Designing a minibinder against ribonuclease HII

The target is ribonuclease HII from Hyphomicrobiales: MVRTRPDSPLLFEIVQRPDFSFETSAEAEGLWPVAGMDEAGRGPLAGPVVAAAVVLDPDNIPAGLDDSKRLNHAQREALFETILHSARAVAVSSVCAESIDTTDIRKASLEAMRRSVCGLSVRPKLALADGRDVPPGLPCLGRALVKGDQRSQSIAAASIVAKVIRDRMMMDCGRRHMHYGFEIHMGYATVRHRSAIVAHGPVQRLHRISFAPFRTADSDA

The starting minibinder is: MRFDFVLDLFLFLLFLSGQSHTISIYIDDKRFRFASIDDDGSESVLHFDDDDDDEKRRFFFRKIR

In silico complex, binder last:
């Protein structure tokens, strides 16, 4: 028995893409400018969690914004460049592995998003967060939007910026630590990554030693 | 020097520190400024002046602390 919808292939699916309706509605409420925020890198065994905040220019919204996970590498890179040249403001925050280990990944993700909004050169009146949680301590009103990167163009732009920046950071990691495959798996727990950890140990300040598969004894560092 | 290459170099230098960073990207009429603040409040700034002519692009890095 197939656990998914086995008859779904007989029906075509209309792809839902993000639009600007949440931002337009917020403007009508007097909540303008609007920022979108999202993070990348909650799941990996290594590297930072990265968040971005973006204030789009409504007269110059890049075509093709979507959830970063629905885009291929070339599309994300092209949109990243377009976002940087067309947006009113962009900020990015990374929370390093050591800070993740002293708190937890959920708190680190929210903190990265908060810092990204705080780093915007244009102060928003409303920040739209991907997911269920609004970061505490925002300098403005916050609203959470479940699957917001598929619904809000501002959140979609933030998802692309966060993903591209984190991926570039992990490629740099791969150049410095050539035995782990960071440039391929971006820190995720692939067979290659886990095997490299067994053979060479965790990389201090890069691997998230609080995450389940690591030896937690400090003497191993 | 291309804008994306300059940004990559900036990210590489910041990531090398192994610390948390917040990077503000300031966009003002063909000028880009990347300002980074680390956990202890130390600021690093990269100025990139992207004129209409690629041969006149200028870039300037400064650590402020």
């Amino acid at each position: 028995m197939v656990r998914t919808r086995p008859d779904s292939p007989l029906l075509f699916e209309i792809v839902q893409r993000p639009d600007f309706s949440f931002e337009t509605s917020a403007e009508a409420e007097g909540l303008w400018p609007v920022a979108g925020m999202d993070e990348a890198g909650r799941g990996p065994l290594a590297g930072p969690v990265v968040a971005a905040a973006v204030v789009l220019d409504p007269d110059n919204i890049p075509a093709g914004l979507d959830d970063s996970k629905r885009l291929n590498h070339a599309q994300r890179e092209a949109l990243f460049e377009t976002i940087l040249h067309s947006a009113r403001a962009v900020a990015v925050s990374s929370v390093c592995a050591e800070s993740i280990d002293t708190t937890d990944i959920r708190k680190a993700s929210l903190e990265a998003m908060r810092r990204s909004v705080c780093g915007l050169s244009v102060r928003p009146k409303l920040a739209l967060a991907d997911g269920r949680d609004v970061p505490p301590g925002l300098p403005c009103l916050g609203r959470a939007l479940v699957k917001g990167d598929q619904r809000s163009q501002s959140i979609a732009a933030a998802s692309i910026v966060a993903k591209v920046i984190r991926d570039r950071m992990m490629m740099d990691c791969g150049r410095r630590h050539m035995h782990y495959g960071f440039e391929i798996h971006m820190g995720y727990a692939t067979v290659r990554h886990r095997s490299a950890i067994v053979a060479h140990g965790p990389v201090q300040r890069l691997h998230r030693i609080s995450f389940a598969p690591f030896r937690t004894a400090d003497s191993d560092a | 020097m291309r804008f994306d290459f300059v940004l990559d170099l900036f990210l590489f230098l910041l990531f090398l520190s192994g610390q948390s960073h917040t990077i503000s990207i300031y966009i003002d009429d063909k000028r880009f400024r990347f300002a980074s603040i680390d956990d202890d409040g130390s600021e690093s700034v990269l100025h990139f002046d992207d004129d209409d002519d690629d041969e006149k692009r200028r870039f300037f890095f400064r650590k402020i602390r």

The site centres on a target strand, Val90 to Val95, which pairs with the binder's first strand. Beside it, the binder's first helix lies across target helices bearing hydrophobic Phe80, Leu84, Ile165 and Met169 and charged Arg168, Asp172 and Arg176. All structures and effects on binding here are computed guesses, presumably reasonable but never measured. Each round makes swaps in the current lead, at first the starting design.

Round 1 makes I23H and I25W in the binder's first strand, whose backbone pairs here with target Val92 and Val90. Binder Ile25 also rests on target Leu84 and Val90. Would you keep this variant or drop it? Drop it; predicted binding suffers badly. No reliable pose emerges, perhaps because bulky rings fit poorly where isoleucines let the strands meet.

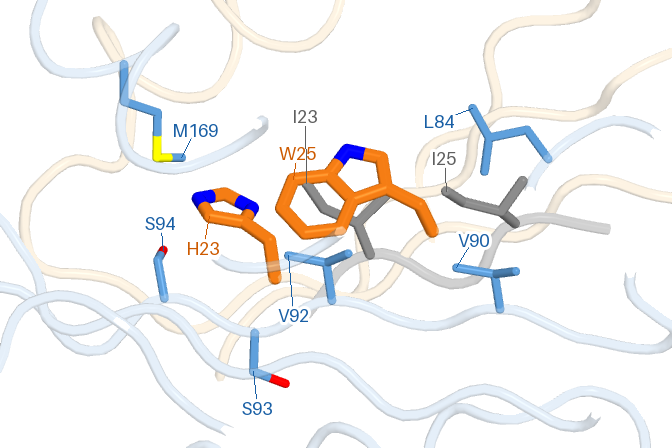
I23H and I25W, laid onto the earlier pose near target Leu84, Val90 and Val92, with old side chains gray, new ones orange and target residues blue. Throughout, dashed lines are the polar contacts of just the one model drawn; the text goes by what most predictions agree on, which may be fewer bonds.

Round 2 combines F12W, at a helix position lying against target Asp172 and Arg176, with I25M, over target Leu84 and Val90. Is predicted binding increased, decreased or unchanged? Decreased, so both are dropped. The binder's placement is again uncertain. Two setbacks involving binder Ile25 suggest that its branched, strand-favoring side chain matters, though neither isolates it.

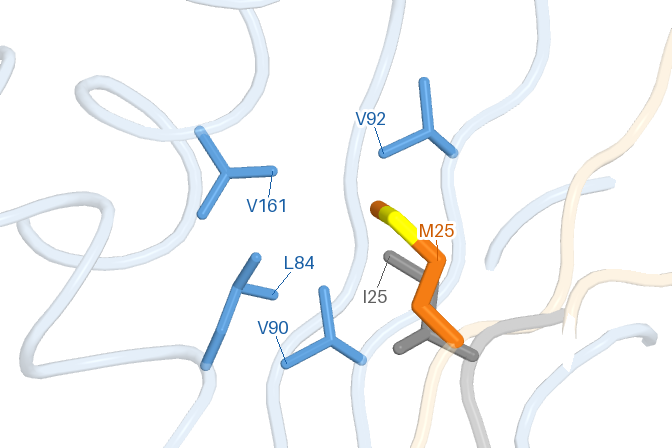
I25M near target Leu84, Val90 and Val92.

Round 3 tries L7Q and D8E in the helix, where Leu7 touches target Phe80 and Asp8 forms a salt bridge with target Arg168. How would binding shift? It is predicted to weaken, and the starting design stays. There is no dependable pose to inspect, but polar glutamine may be a poor partner for an aromatic ring.

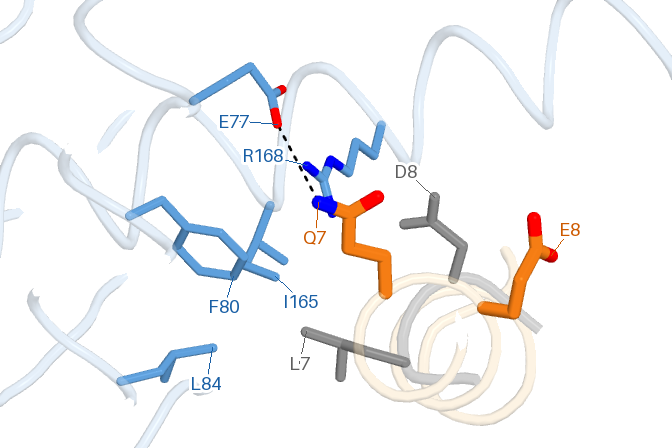
L7Q and D8E near target Phe80 and Arg168.

Round 4 brings F15T and I27R. In the helix, Phe15 nestles among target Pro48, Met169, Cys173, Arg176 and Leu206; in the strand, Ile27 touches target Leu84. Would the complex be more or less stable? More stable, as modelled, and this becomes the current lead. Thr15 still touches target Met169 and hydrogen-bonds to Arg176, while binder Arg27 bonds to the backbone of target His85. Binder Phe32 now meets target Leu84. Polar groups may suit these partly polar surroundings, though either swap could be responsible.

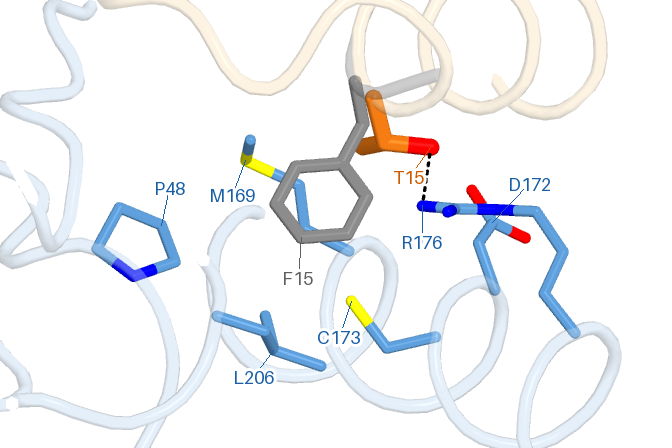
F15T among target Met169, Asp172 and Arg176.

Round 5 makes H21F, at a strand position whose backbone pairs with target Ser94. Is the change neutral for binding? Yes, about neutral in the prediction, and it is set aside. Phe21 keeps the pairing and leans on target Ser94 and Met169, but the helix loses hydrogen bonds to target Asp172 and Arg176, possibly cancelling the gain.

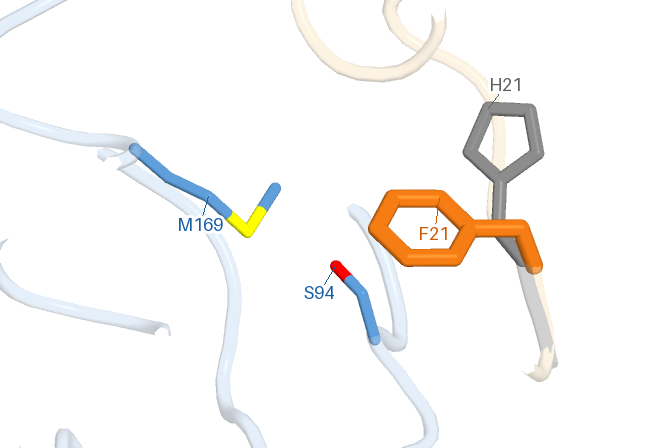
H21F beside target Ser94 and Met169.

Round 6 puts L16P near the helix's end, where the leucine lies against target Arg176. Does binding rise? Yes, it is computed to rise, and the swap joins the current lead. Proline makes no consistent target contact here, while a hydrogen bond to target Arg176 is lost from binder Thr15 and gained by the backbone of binder Phe12. Proline may reshape the helix end, but the contacts do not explain the gain.

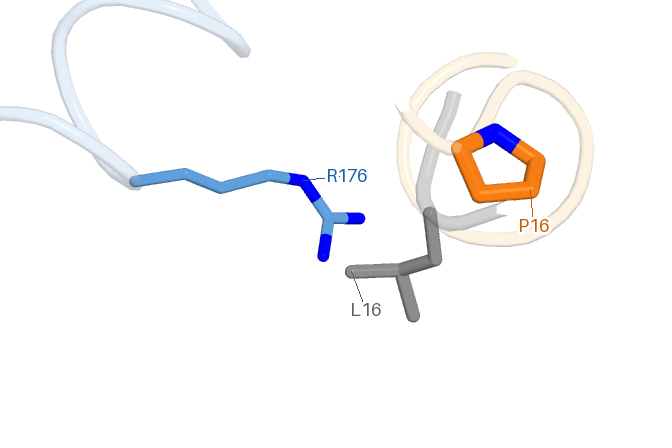
L16P beside target Arg176.

Round 7 tries S24R in the strand, where serine hydrogen-bonds to the backbone of target Gly119. Would you keep it or drop it? Drop it; modelled binding suffers greatly. Arginine retains that bond and reaches target Ser121, but binder Arg27 and Asp50 lose hydrogen bonds to target Leu84 and His85, respectively. The long, positive side chain may nudge the binder out of position.

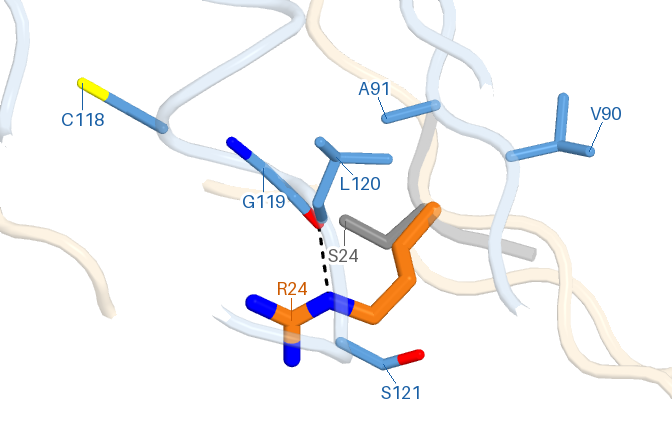
S24R near target Gly119 and Ser121.

Round 8 makes F3V and D4S at the helix's start. Phe3 lies against target Glu81, Leu84 and His85, and Asp4 just grazes target Arg168. How would you classify the effect on binding? Predicted binding is increased, and both swaps carry forward. Both new residues hydrogen-bond to target Glu81, and Ser4 also touches target Phe80 and bonds through its backbone to Arg168. Smaller side chains, with less negative charge near Glu81, may let the helix settle closer. Binder Asp8, however, loses its salt bridge and now sits near the like charge of target Asp172.

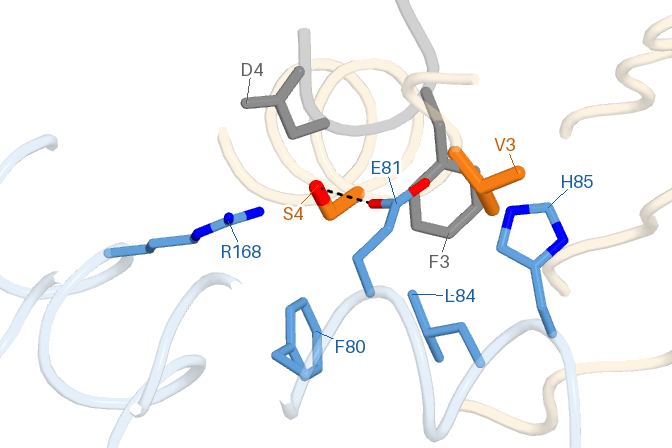
F3V and D4S near target Phe80, Glu81, His85 and Arg168.

Round 9 places G18M in the loop after the helix, where glycine only brushes target Cys96 and Arg205. How would binding shift? It is expected to stay about level, so the current lead stands. Met18 lies along target Arg205 and bonds to it through its backbone, but these peripheral contacts seem to add little.

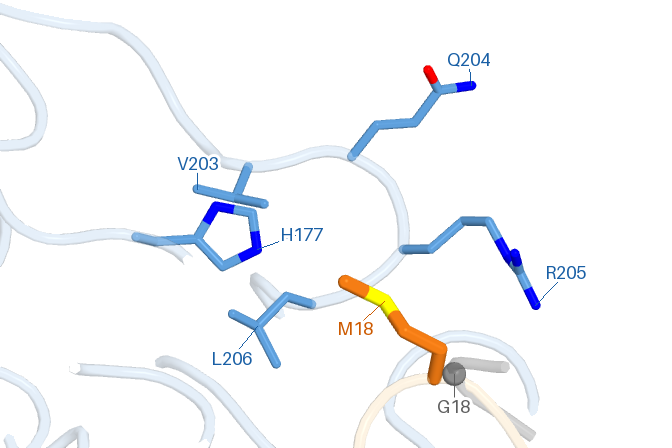
G18M near target Arg205 and Leu206.

Round 10 pairs D8G with F12Q in the helix. Asp8 touches target Arg168 close to Asp172, while Phe12 rests on target Asp172 and Arg176. Would the complex be more or less stable? More stable, by prediction, making this the current lead. Both new residues scarcely reach the target, but binder Thr15 gains hydrogen bonds to target Asp172 and Arg176. Relief of charge repulsion, removal of a greasy ring from a charged patch, or both could account for it.

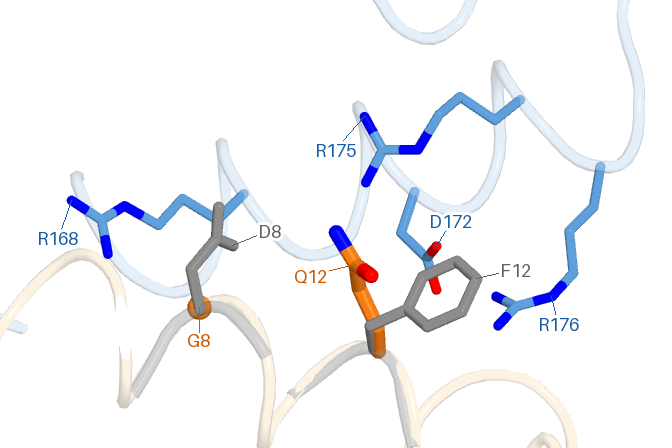
D8G and F12Q facing target Arg168, Asp172, Arg175 and Arg176.

Round 11 makes Q12E, where glutamine skims target Asp172 and Arg175, and H21F, opposite target Ser94. Is this a neutral change? Yes, computed binding hardly moves, and neither is kept. Glu12 forms a salt bridge with target Arg175 but approaches negative Asp172, a likely trade-off. Phe21 again meets target Met169, while binder Thr15 loses its new hydrogen bonds.

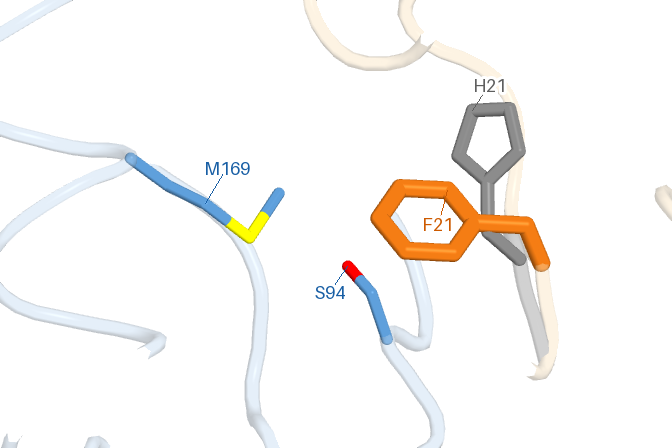
H21F next to target Ser94 and Met169.

Round 12 combines G18M, at the glycine just within reach of target Cys96 and Arg205, with H21F, at the histidine paired with target Ser94. Does binding rise? No, the prediction stays roughly flat, and the current lead remains. Met18 contacts target Arg205 and Phe21 contacts target Met169, but binder Thr15 gives up Met169 and its bonds to target Asp172 and Arg176, perhaps an even exchange.

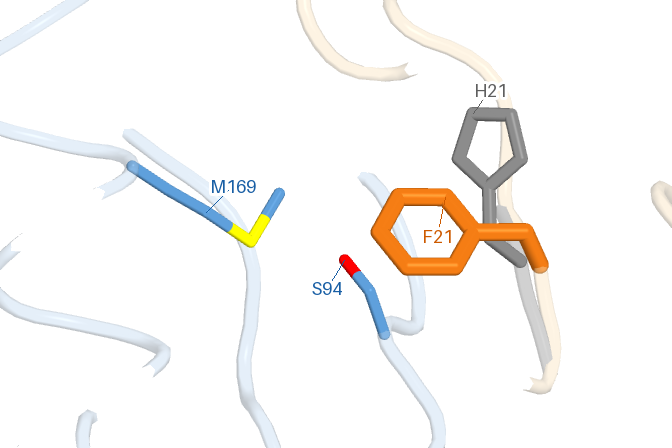
H21F with target Ser94 and Met169.

Round 13 makes H21F alone in the current lead, again across from target Ser94. Would you keep it or drop it? Either way; predicted binding barely shifts, and histidine stays. Phenylalanine gains target Met169 as binder Thr15 loses that contact and its hydrogen bonds, suggesting that the two positions compete.

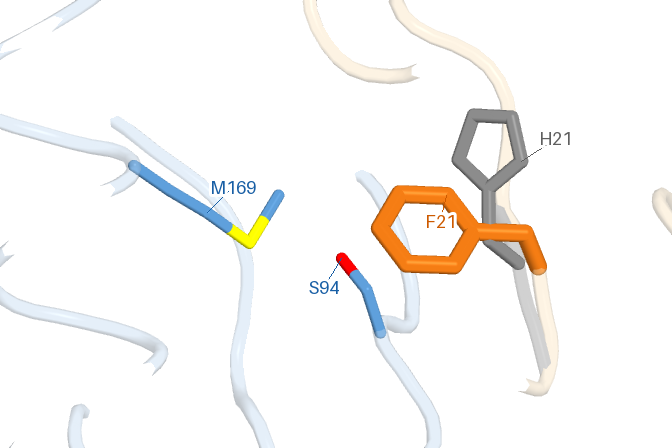
H21F alongside target Ser94 and Met169.

Round 14 makes two loop swaps: G18M, where glycine grazes target Cys96 and Arg205, and D50E, where aspartate hardly reaches target His85. Is binding increased, decreased or unchanged? Essentially unchanged in the model, so neither carries forward. Met18 touches target Arg205 and Leu206, and the longer Glu50 hydrogen-bonds to target His85. Its closeness to negative target Glu81, along with contacts lost elsewhere, may offset those gains.

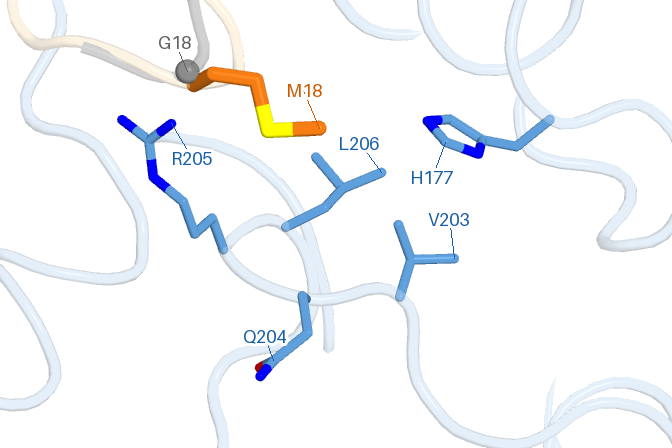
G18M beside target Gln204, Arg205 and Leu206.

Round 15 tries F32Y in the second strand, where the ring sits against target Leu84 and His85. How would binding shift? Very little, the prediction says, and Phe32 stays. Tyrosine hydrogen-bonds to target His85 and the backbone of Leu84, apparently exchanging packing for polar contacts of similar worth.

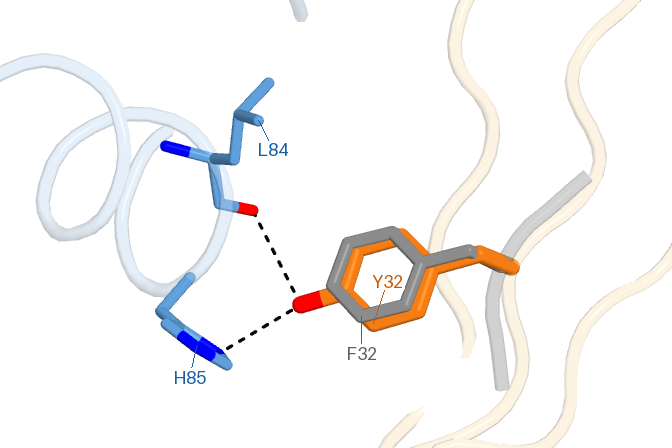
F32Y beside target Leu84 and His85.

Round 16 joins H21F, opposite target Ser94, with F32W, against target Leu84 and His85. Would the complex be more or less stable? About equally stable, as computed, so both are set aside. Tryptophan keeps the same partners and Phe21 adds target Met169, while binder Thr15, Ile25 and Arg27 lose contacts. The added bulk seems only to redistribute the interface.

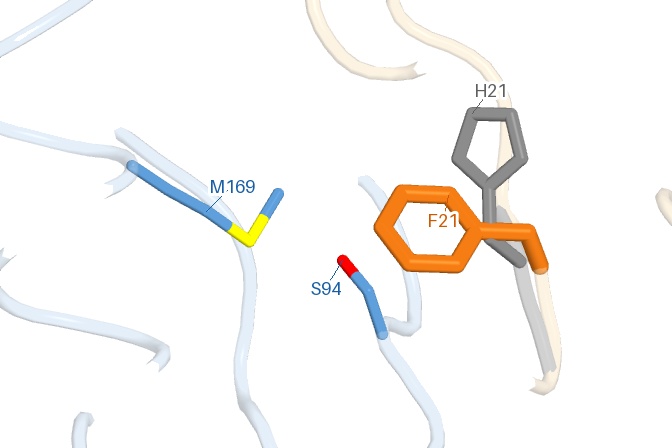
H21F near target Ser94 and Met169.

Round 17 makes L11F, where the helix meets target Ile165 and Arg168, and Y26H, where the strand meets target Ser121. Is this neutral for binding? No, it is predicted to be detrimental, and both are dropped. His26 still touches target Ser121. Phe11 keeps target Ile165 but trades Arg168 for Val92 and Met169, and binder Leu7 leaves target Phe80. The larger ring may displace the helix, though the loss of tyrosine could also matter.

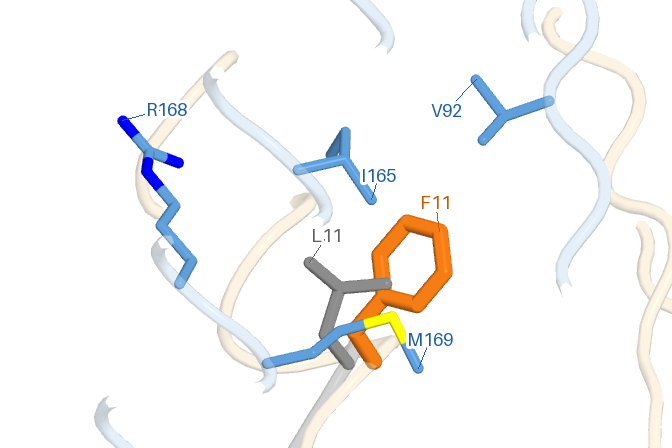
L11F among target Val92, Ile165, Arg168 and Met169.

Round 18 tries S24T, at the strand serine bonded to the backbone of target Gly119. Does binding rise? No, modelled binding stays about flat, and serine is retained. Threonine makes the same bond, and it is probably small enough to fit where arginine fares poorly.

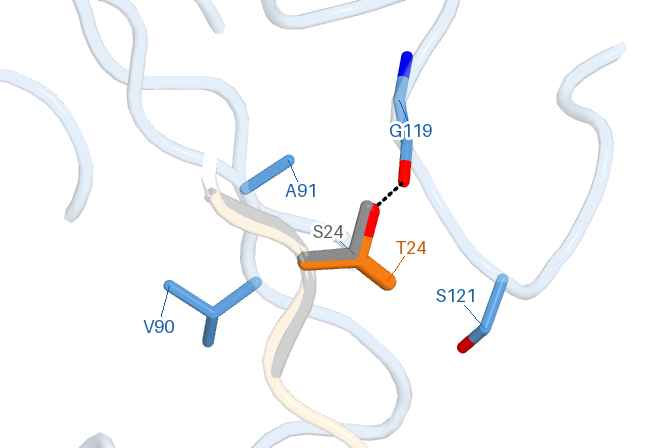
S24T near target Gly119 and Ser121.

The best design overall comes from round 10 and carries F3V, D4S, D8G, F12Q, F15T, L16P and I27R. Its interface is modelled with confidence, and it is predicted to bind far better than the start: MRVSFVLGLFLQLLTPSGQSHTISIYRDDKRFRFASIDDDGSESVLHFDDDDDDEKRRFFFRKIR

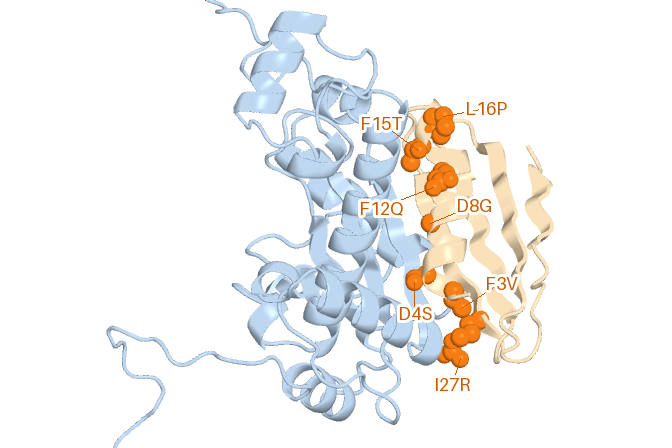
The whole final complex, with the target pale blue, the binder pale orange and side chains that differ from the start as orange spheres.

For this target, the predictions favor a binder strand whose His21, Ile23 and Ile25 pair with target Ser94, Val92 and Val90, with a small hydroxyl side chain at binder position 24. Binder Leu7, Leu11 and Ile25 cover the hydrophobic patch of target Phe80, Leu84 and Ile165, and phenylalanine, tyrosine or tryptophan serves at binder position 32. Around that core, they favor small residues at binder positions 3, 4 and 8, glutamine at 12, proline at 16, and hydrogen bonding from Ser4, Thr15 and Arg27, although of these only the proline is tested alone.

The predictions argue against arginine at binder position 24 and, less certainly because the swaps come in pairs, against replacing the isoleucines at 23 and 25, making position 7 polar, enlarging position 11 or leaving an acid at position 8 near target Asp172. Extra packing from binder positions 18 or 21 brings no predicted benefit.